The binder covered a patch of bacterial SufE, a protein associated with iron-sulfur metabolism, where helices and neighbouring loops presented hydrophobic side chains among charged ones.

The target sequence: MSSNTHSRPEKLDKIVQKFKRRDNPKQKYEQLLWYAQKLEPMPETEKTPENKVSGCVSQVYITSTLDQGKIFYQGDSDAQLVKGLVAFLIAGLNGLTPQEIITLTPDFIEETGLQVSLTPSRANGFINIFKKMQQQAIFLSH

The starting minibinder, 64 residues long: NVADELEELIEQFIELERRYRIPKEDGRIFAAVMRAMESGDEAKMRRYRTELRAVVREIRRRNQ

Here is the predicted structure of the unmutated complex.
Amino acid sequence: MSSNTHSRPEKLDKIVQKFKRRDNPKQKYEQLLWYAQKLEPMPETEKTPENKVSGCVSQVYITSTLDQGKIFYQGDSDAQLVKGLVAFLIAGLNGLTPQEIITLTPDFIEETGLQVSLTPSRANGFINIFKKMQQQAIFLSH
Amino acid sequence: NVADELEELIEQFIELERRYRIPKEDGRIFAAVMRAMESGDEAKMRRYRTELRAVVREIRRRNQ
């Protein structure tokens, strides 16, 4: 029965709820830009093709490490709203196990309301960033 | 493309509002811009791009 219980990591859920409470699209943009400000810049040496997220109009890079069975991400982008999306996902997923990330479904993205507030290219980019992070979790789990 | 340019202008405007403590405007214009981007109405998006560029430029000029 416990294996059938759907659960979202509490950290991620709290961030999703912050965006849900911001019904105004401008407020959602303000929240994303706040997250972008917290993101540490990535060294240029780490901005490699292997780390690049495909299918994004902007330049987006994600790296990951496994430490004591938990994944820690770093990321960067040349567009501030996209940087905010990267920071959102890092804040929600850092410190989770590969299995927790791999089994996570993307429906939390719809719950934020960001897909309606962003241009189609940015909304699609958000999903692609999440998929890249899941792909890295799969790789790190072997 | 015009939707991505308009989105960039929106992020610039929000950053300038913060930096210079510009009083919050009525949300009606912002909502109209968002609807134009969602609907793909290029004529409206081009008009809003022109207007928003002018607003951003004026804020920067006044506060340099």

Every structure here was predicted, and every effect came from comparing computed interfaces, with nothing measured.

At the outset, the binder's first helix lay across target Lys26, Tyr29, Glu30 and Leu33, and reached Leu81, Thr119, Ser121 and Arg122. Its second helix rested on target Pro25, Lys26 and Tyr29. Each mutant was built on the current lead, the best design up to that point, and all substitutions were in the binder.

## Position 15

For Glu15 to Ile, the model expected binding to rise. The glutamate, on the first helix, had only grazed target Gln37. Isoleucine settled against target Leu33 and Gln80, while binder Glu11 gave up its contact with Leu33. A branched hydrocarbon probably made a better neighbour for that leucine, and this mutant became the current lead.

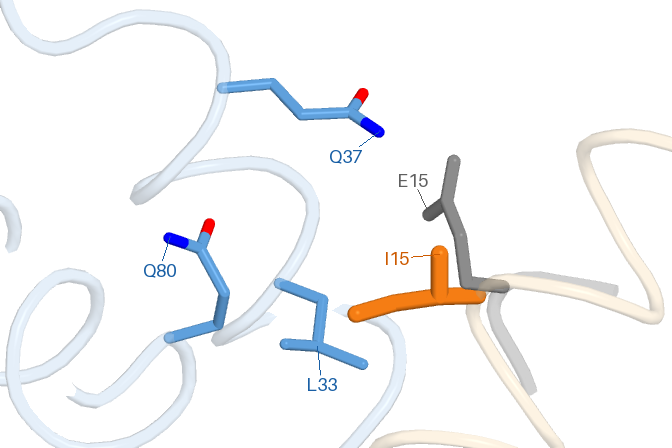
Glu15 to Ile, with the old side chain in gray, the new one in orange, and target Leu33, Gln37 and Gln80 in blue. The close-ups each come from a single predicted structure, whose polar contacts are dashed; the text goes by what most predictions agree on, which may be fewer bonds.

## Positions 7, 8, 14 and 46

With Glu7 to Leu, Glu8 to Asp, Ile14 to Leu and Arg46 to Ala, the predicted strength of binding grew. Leu7 kept the packing against target Tyr29, Leu81, Thr119 and Arg122, but surrendered the glutamate's hydrogen bonds and salt bridge. Binder Asp8 and Asp4 now paired with Arg122 instead, so packing and charge pairing may have worked better at separate positions.

Leu14 no longer touched target Glu30, which also lost its salt bridge to binder Lys24. Position 46, on the third helix, stayed off the interface. All four substitutions were carried forward, their individual shares unknown.

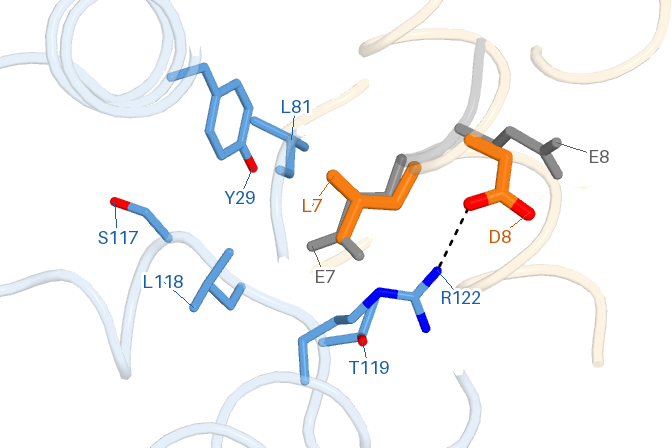
Glu7 to Leu and Glu8 to Asp, with target Tyr29, Leu81, Thr119 and Arg122.

## Positions 4 and 18

Changing Asp4 to Thr and Arg18 to Lys seemed to hurt predicted binding badly. Asp4 had hydrogen-bonded to target Thr119 and Ser121 and paired with Arg122, while Arg18 had hydrogen-bonded to target Gln37. The mutant could not be placed reliably on the target, so the loss of aspartate's charge was only a plausible cause.

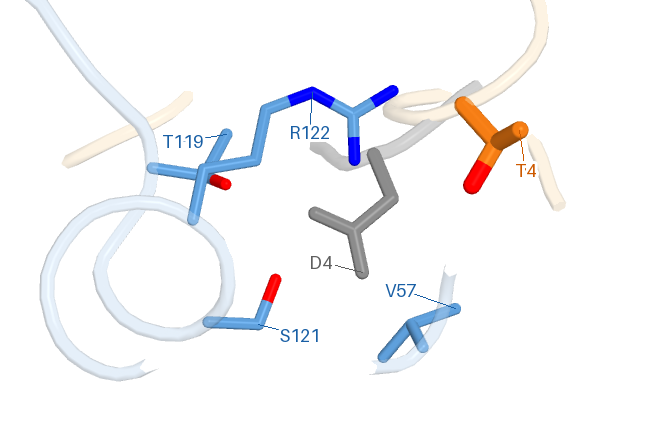
Asp4 to Thr, with target Thr119, Ser121 and Arg122.

## Positions 10 and 14

For Ile10 to Met with Leu14 to Met, the binding forecast pointed steeply downward. Both original residues had leaned on target Tyr29, and Leu14 also on Lys26 and Leu33. No trustworthy complex emerged. Methionine is hydrophobic too, but its flexible chain may have fitted less snugly than a branched one.

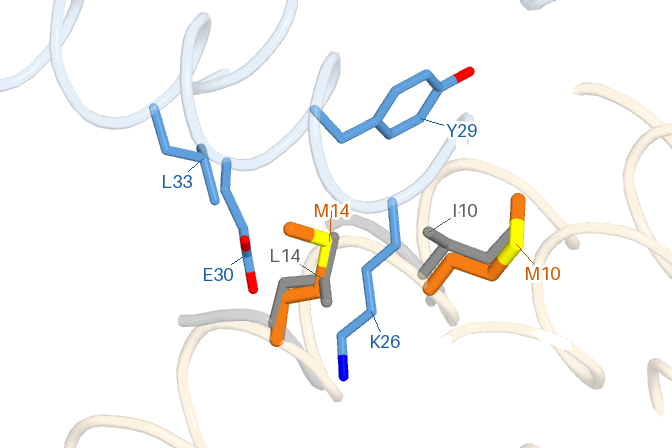
Ile10 to Met and Leu14 to Met, with target Lys26, Tyr29, Glu30 and Leu33.

## Positions 3 and 7

Should Ala3 go to Val and Leu7 to Ile, the prediction ran, recognition of the target would deteriorate sharply. Ala3 had merely brushed target Thr119, whereas Leu7 had sat among Tyr29, Leu81, Thr119 and Arg122. Both replacements branch next to the backbone, which can crowd a helix, but the mutant's placement was too uncertain to confirm that explanation.

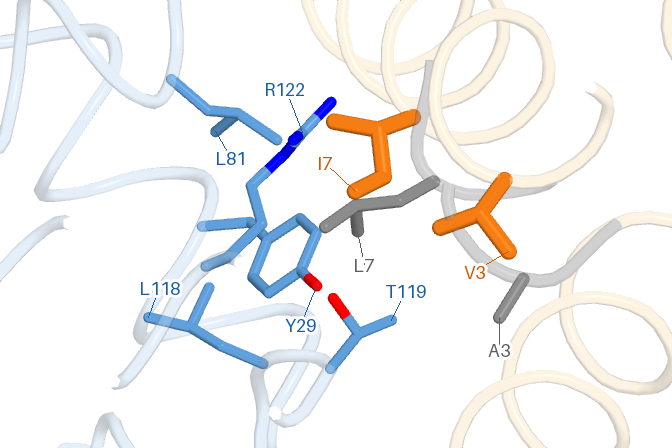
Ala3 to Val and Leu7 to Ile, with target Tyr29, Leu81, Thr119 and Arg122.

## Positions 7 and 14

Against the current lead, the mutant with Leu7 to Met and Leu14 to Tyr ranked far lower for predicted binding. Both leucines had touched target Tyr29, and without them no convincing arrangement was found. Perhaps the longer methionine or the bulky aromatic ring did not fit where leucine had.

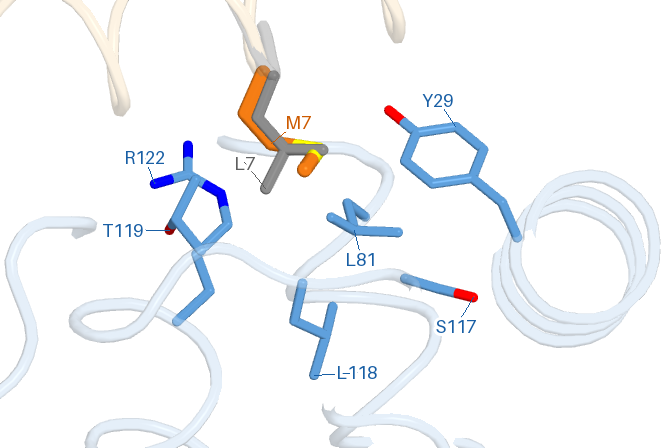
Leu7 to Met, with target Tyr29, Leu81, Thr119 and Arg122.

## Position 4

For Asp4 to Ser alone, the model expected binding to fall a long way. Serine, short and neutral, kept neither the hydrogen bonds to target Thr119 and Ser121 nor the salt bridge to Arg122. Binder Arg18 also lost its bond to target Gln37. This isolated substitution suggested that the carboxylate anchored the start of the first helix.

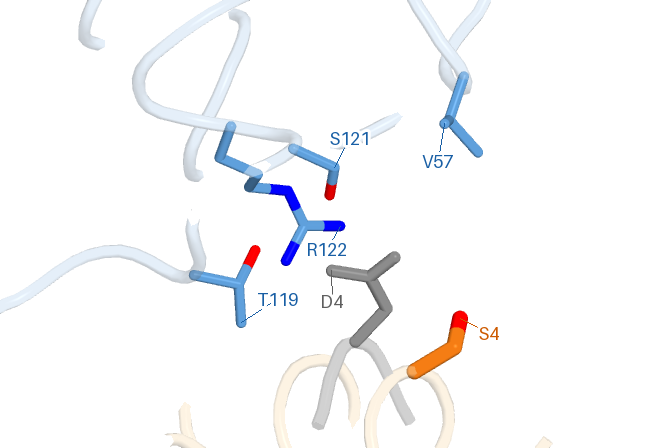
Asp4 to Ser, with target Thr119, Ser121 and Arg122.

## Positions 18 and 45

With Arg18 to Lys and Met45 to Gln, computed binding strength grew substantially. Lysine dropped the hydrogen bond to target Gln37, and position 45, on the third helix, made no lasting contact before or after. Elsewhere, binder Met34 reached target Lys26 and binder Glu38 reached Pro25, while Leu7 slipped away from target Arg122.

These shifts did not clearly explain so large a gain. Both substitutions were kept, and the tolerance of Lys18 here cast suspicion on Thr4 in the earlier pairing.

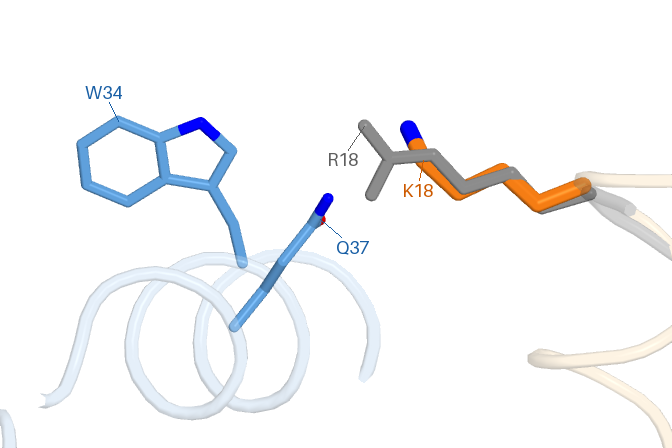
Arg18 to Lys, with target Trp34 and Gln37.

## Positions 7, 11, 33 and 38

Together, Leu7 to Gln, Glu11 to Ile, Val33 to Ala and Glu38 to Met appeared to hurt modelled binding severely. Gln7 gained hydrogen bonds to target Tyr29, Arg122 and the Ser117 backbone, but lost Leu118. Ile11 could not reproduce the glutamate's hydrogen bonds to the backbone of target Gln80 and Leu81, and binder Leu14 and Ile15 lost some packing.

On the second helix, Ala33 stayed clear of the target and Met38 added contact with Ser117. The new contacts apparently did not repay the losses.

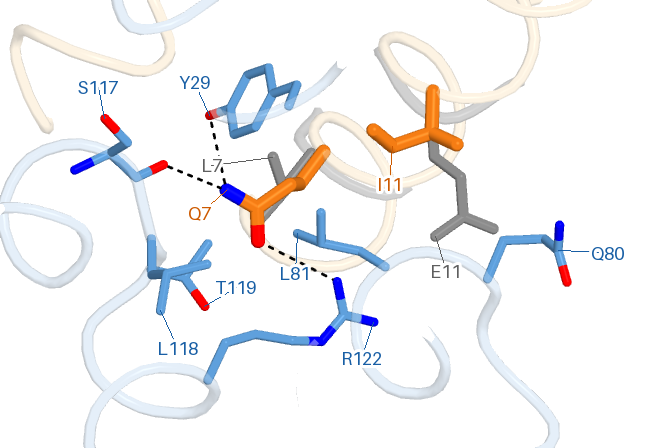
Leu7 to Gln and Glu11 to Ile, with target Tyr29, Gln80, Leu81, Ser117 and Arg122.

## Positions 3 and 10

For Ala3 to Lys with Ile10 to Ser, predicted binding headed sharply downward. Lysine, like alanine, only skimmed target Thr119. Serine lost isoleucine's contact with target Tyr29, and binder Met34 came away from Pro25 and Lys26, although Leu7 regained target Arg122. Thinner hydrophobic cover around Tyr29 seemed the likelier cause.

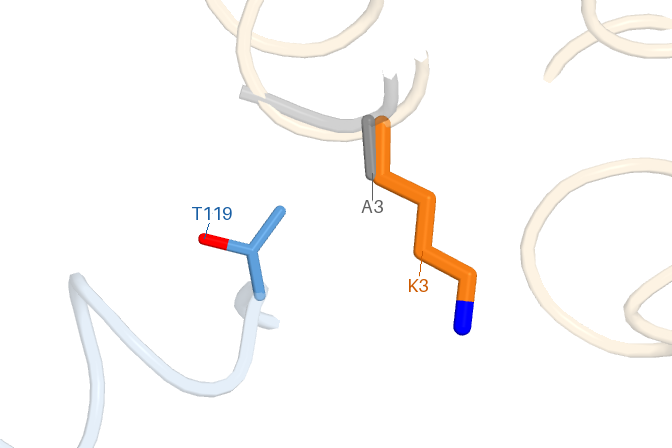
Ala3 to Lys, with target Thr119.

## Positions 37 and 51

Were Met37 changed to His and Glu51 to Lys, recognition of the target was predicted to improve. On the second helix, methionine had hardly reached target Tyr29 and Thr119. Histidine, with its polar ring, both packed against Tyr29 and hydrogen-bonded to it, and also bonded to the backbone of target Ser117. Position 51, on the third helix, stayed out of contact, making histidine the probable but unproven contributor. Both substitutions joined the current lead.

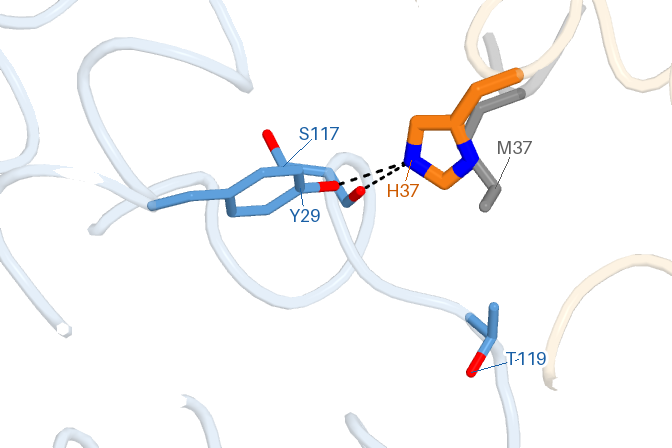
Met37 to His, with target Tyr29, Ser117 and Thr119.

## Positions 14, 15, 17 and 38

Compared with the current lead, the mutant carrying Leu14 to His, Ile15 to Arg, Glu17 to Gln and Glu38 to Arg ranked much lower for computed binding. It put polar groups where hydrocarbon had covered target Leu33, removed the charge paired with Lys26, and reversed the charge beside Pro25. Any of these could have mattered, and no dependable complex was available to distinguish them.

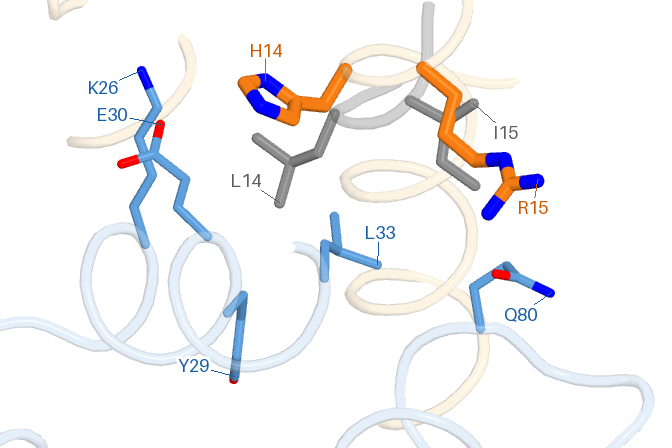
Leu14 to His and Ile15 to Arg, laid onto the earlier design's pose, with target Lys26, Tyr29, Leu33 and Gln80.

## Position 30

For Phe30 to Met, the model expected binding to fall. The phenylalanine, on the second helix, had rested against target Lys26, and methionine made no persistent contact. A broad ring probably offered the lysine's hydrocarbon stem a better surface, and Phe30 stayed.

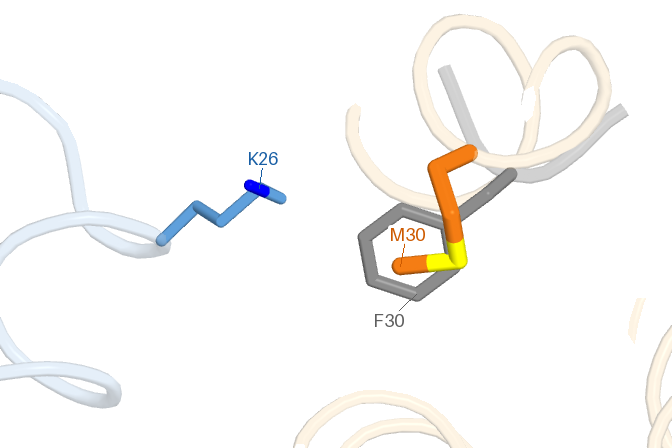
Phe30 to Met, with target Lys26.

## Positions 4, 8, 11 and 17

With Asp4 to Phe, Asp8 to Gly, Glu11 to Asp and Glu17 to Leu, expected binding strength shrank drastically. The first helix lost its acidic partners for target Arg122 and Lys26, and the side chain reaching the backbone of target Gln80 and Leu81 was shortened. Glycine may also have loosened the helix. How this mutant would sit remained unresolved.

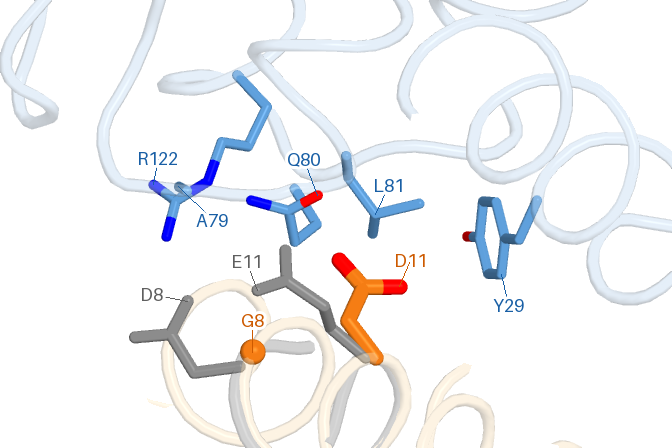
Asp8 to Gly and Glu11 to Asp, laid onto the earlier design's pose, with target Gln80, Leu81 and Arg122.

## Positions 7, 11, 17 and 30

The combination of Leu7 to Lys, Glu11 to Met, Glu17 to Asp and Phe30 to Val seemed to do great harm to predicted binding. No reliable binding geometry was found. Lysine may have brought charge too near target Leu81 and Leu118, methionine lacked the carboxylate that had held the target backbone, and both shortened residues had been partners of target Lys26.

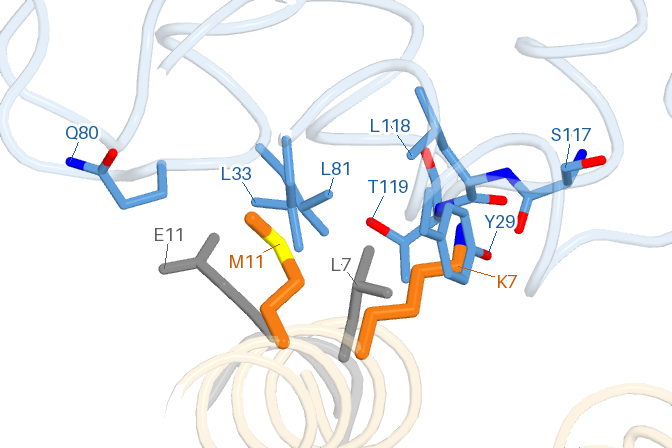
Leu7 to Lys and Glu11 to Met, laid onto the earlier design's pose, with target Tyr29, Gln80, Leu81 and Leu118.

## Positions 4, 7, 8 and 30

For Asp4 to Ser, Leu7 to Glu, Asp8 to Ser and Phe30 to Met, the modelled direction of binding was strongly downward. Glu7 recovered hydrogen bonds to target Tyr29 and Thr119 and a salt bridge to Arg122, but missed Leu118, and neither serine paired with the arginine. Met30 did touch target Lys26 this time. Binder Glu38 gained target Ser117, while His37 stopped packing against target Tyr29. The glutamate apparently could not make up for the aspartates and leucine together.

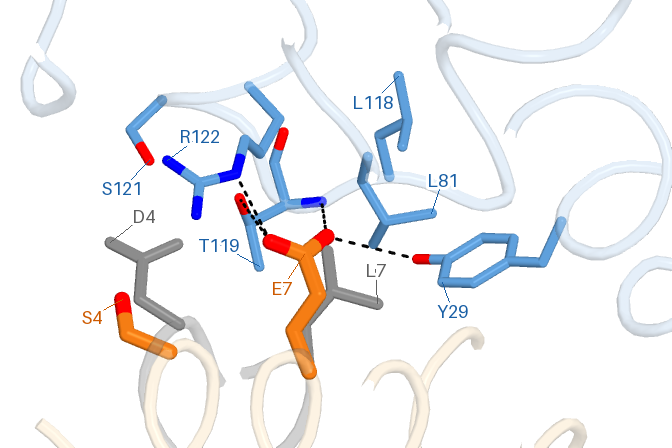
Asp4 to Ser and Leu7 to Glu, with target Tyr29, Leu81, Thr119, Ser121 and Arg122.

## What the predictions favored

The best design overall was the mutant that introduced His37 and Lys51, having inherited Leu7, Asp8, Leu14, Ile15, Lys18, Gln45 and Ala46. Its interface was confidently modelled, and its predicted binding was far better than that of the starting design.

The final sequence: NVADELLDLIEQFLILEKRYRIPKEDGRIFAAVMRAHESGDEAKQARYRTKLRAVVREIRRRNQ

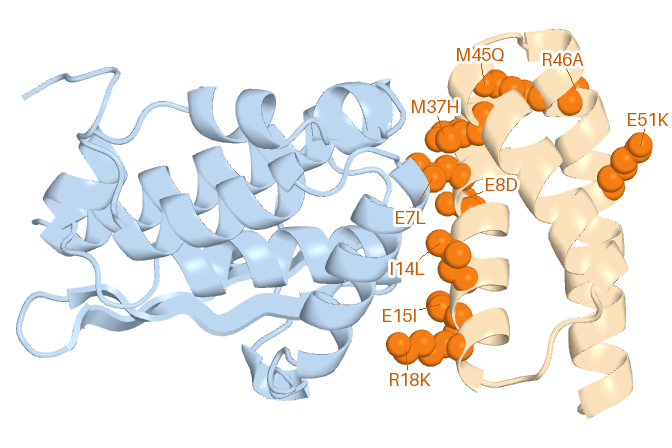
The final complex, with the target in pale blue, the binder in pale orange, and side chains that differ from the start as orange spheres.

The predictions favored a hydrophobic stripe on the binder's first helix, made of Leu7, Ile10, Leu14 and Ile15, over target Tyr29, Leu33, Leu81 and Leu118. Around it they favored acids: Asp4 and Asp8 for target Arg122, Glu11 for the backbone of target Gln80 and Leu81, and Glu17 for target Lys26. On the second helix, they favored an aromatic ring at position 30, hydrophobic Met34 over target Pro25, Lys26 and Tyr29, and a hydrogen-bonding ring at position 37.

Single substitutions supported Asp4, Ile15 and Phe30, while the other preferences rested on contacts and combined changes. On that evidence, the predictions argued against removing the charge at position 4, stripping the other interface acids, making the stripe polar, or assuming that any hydrophobic side chain could stand in for its leucines.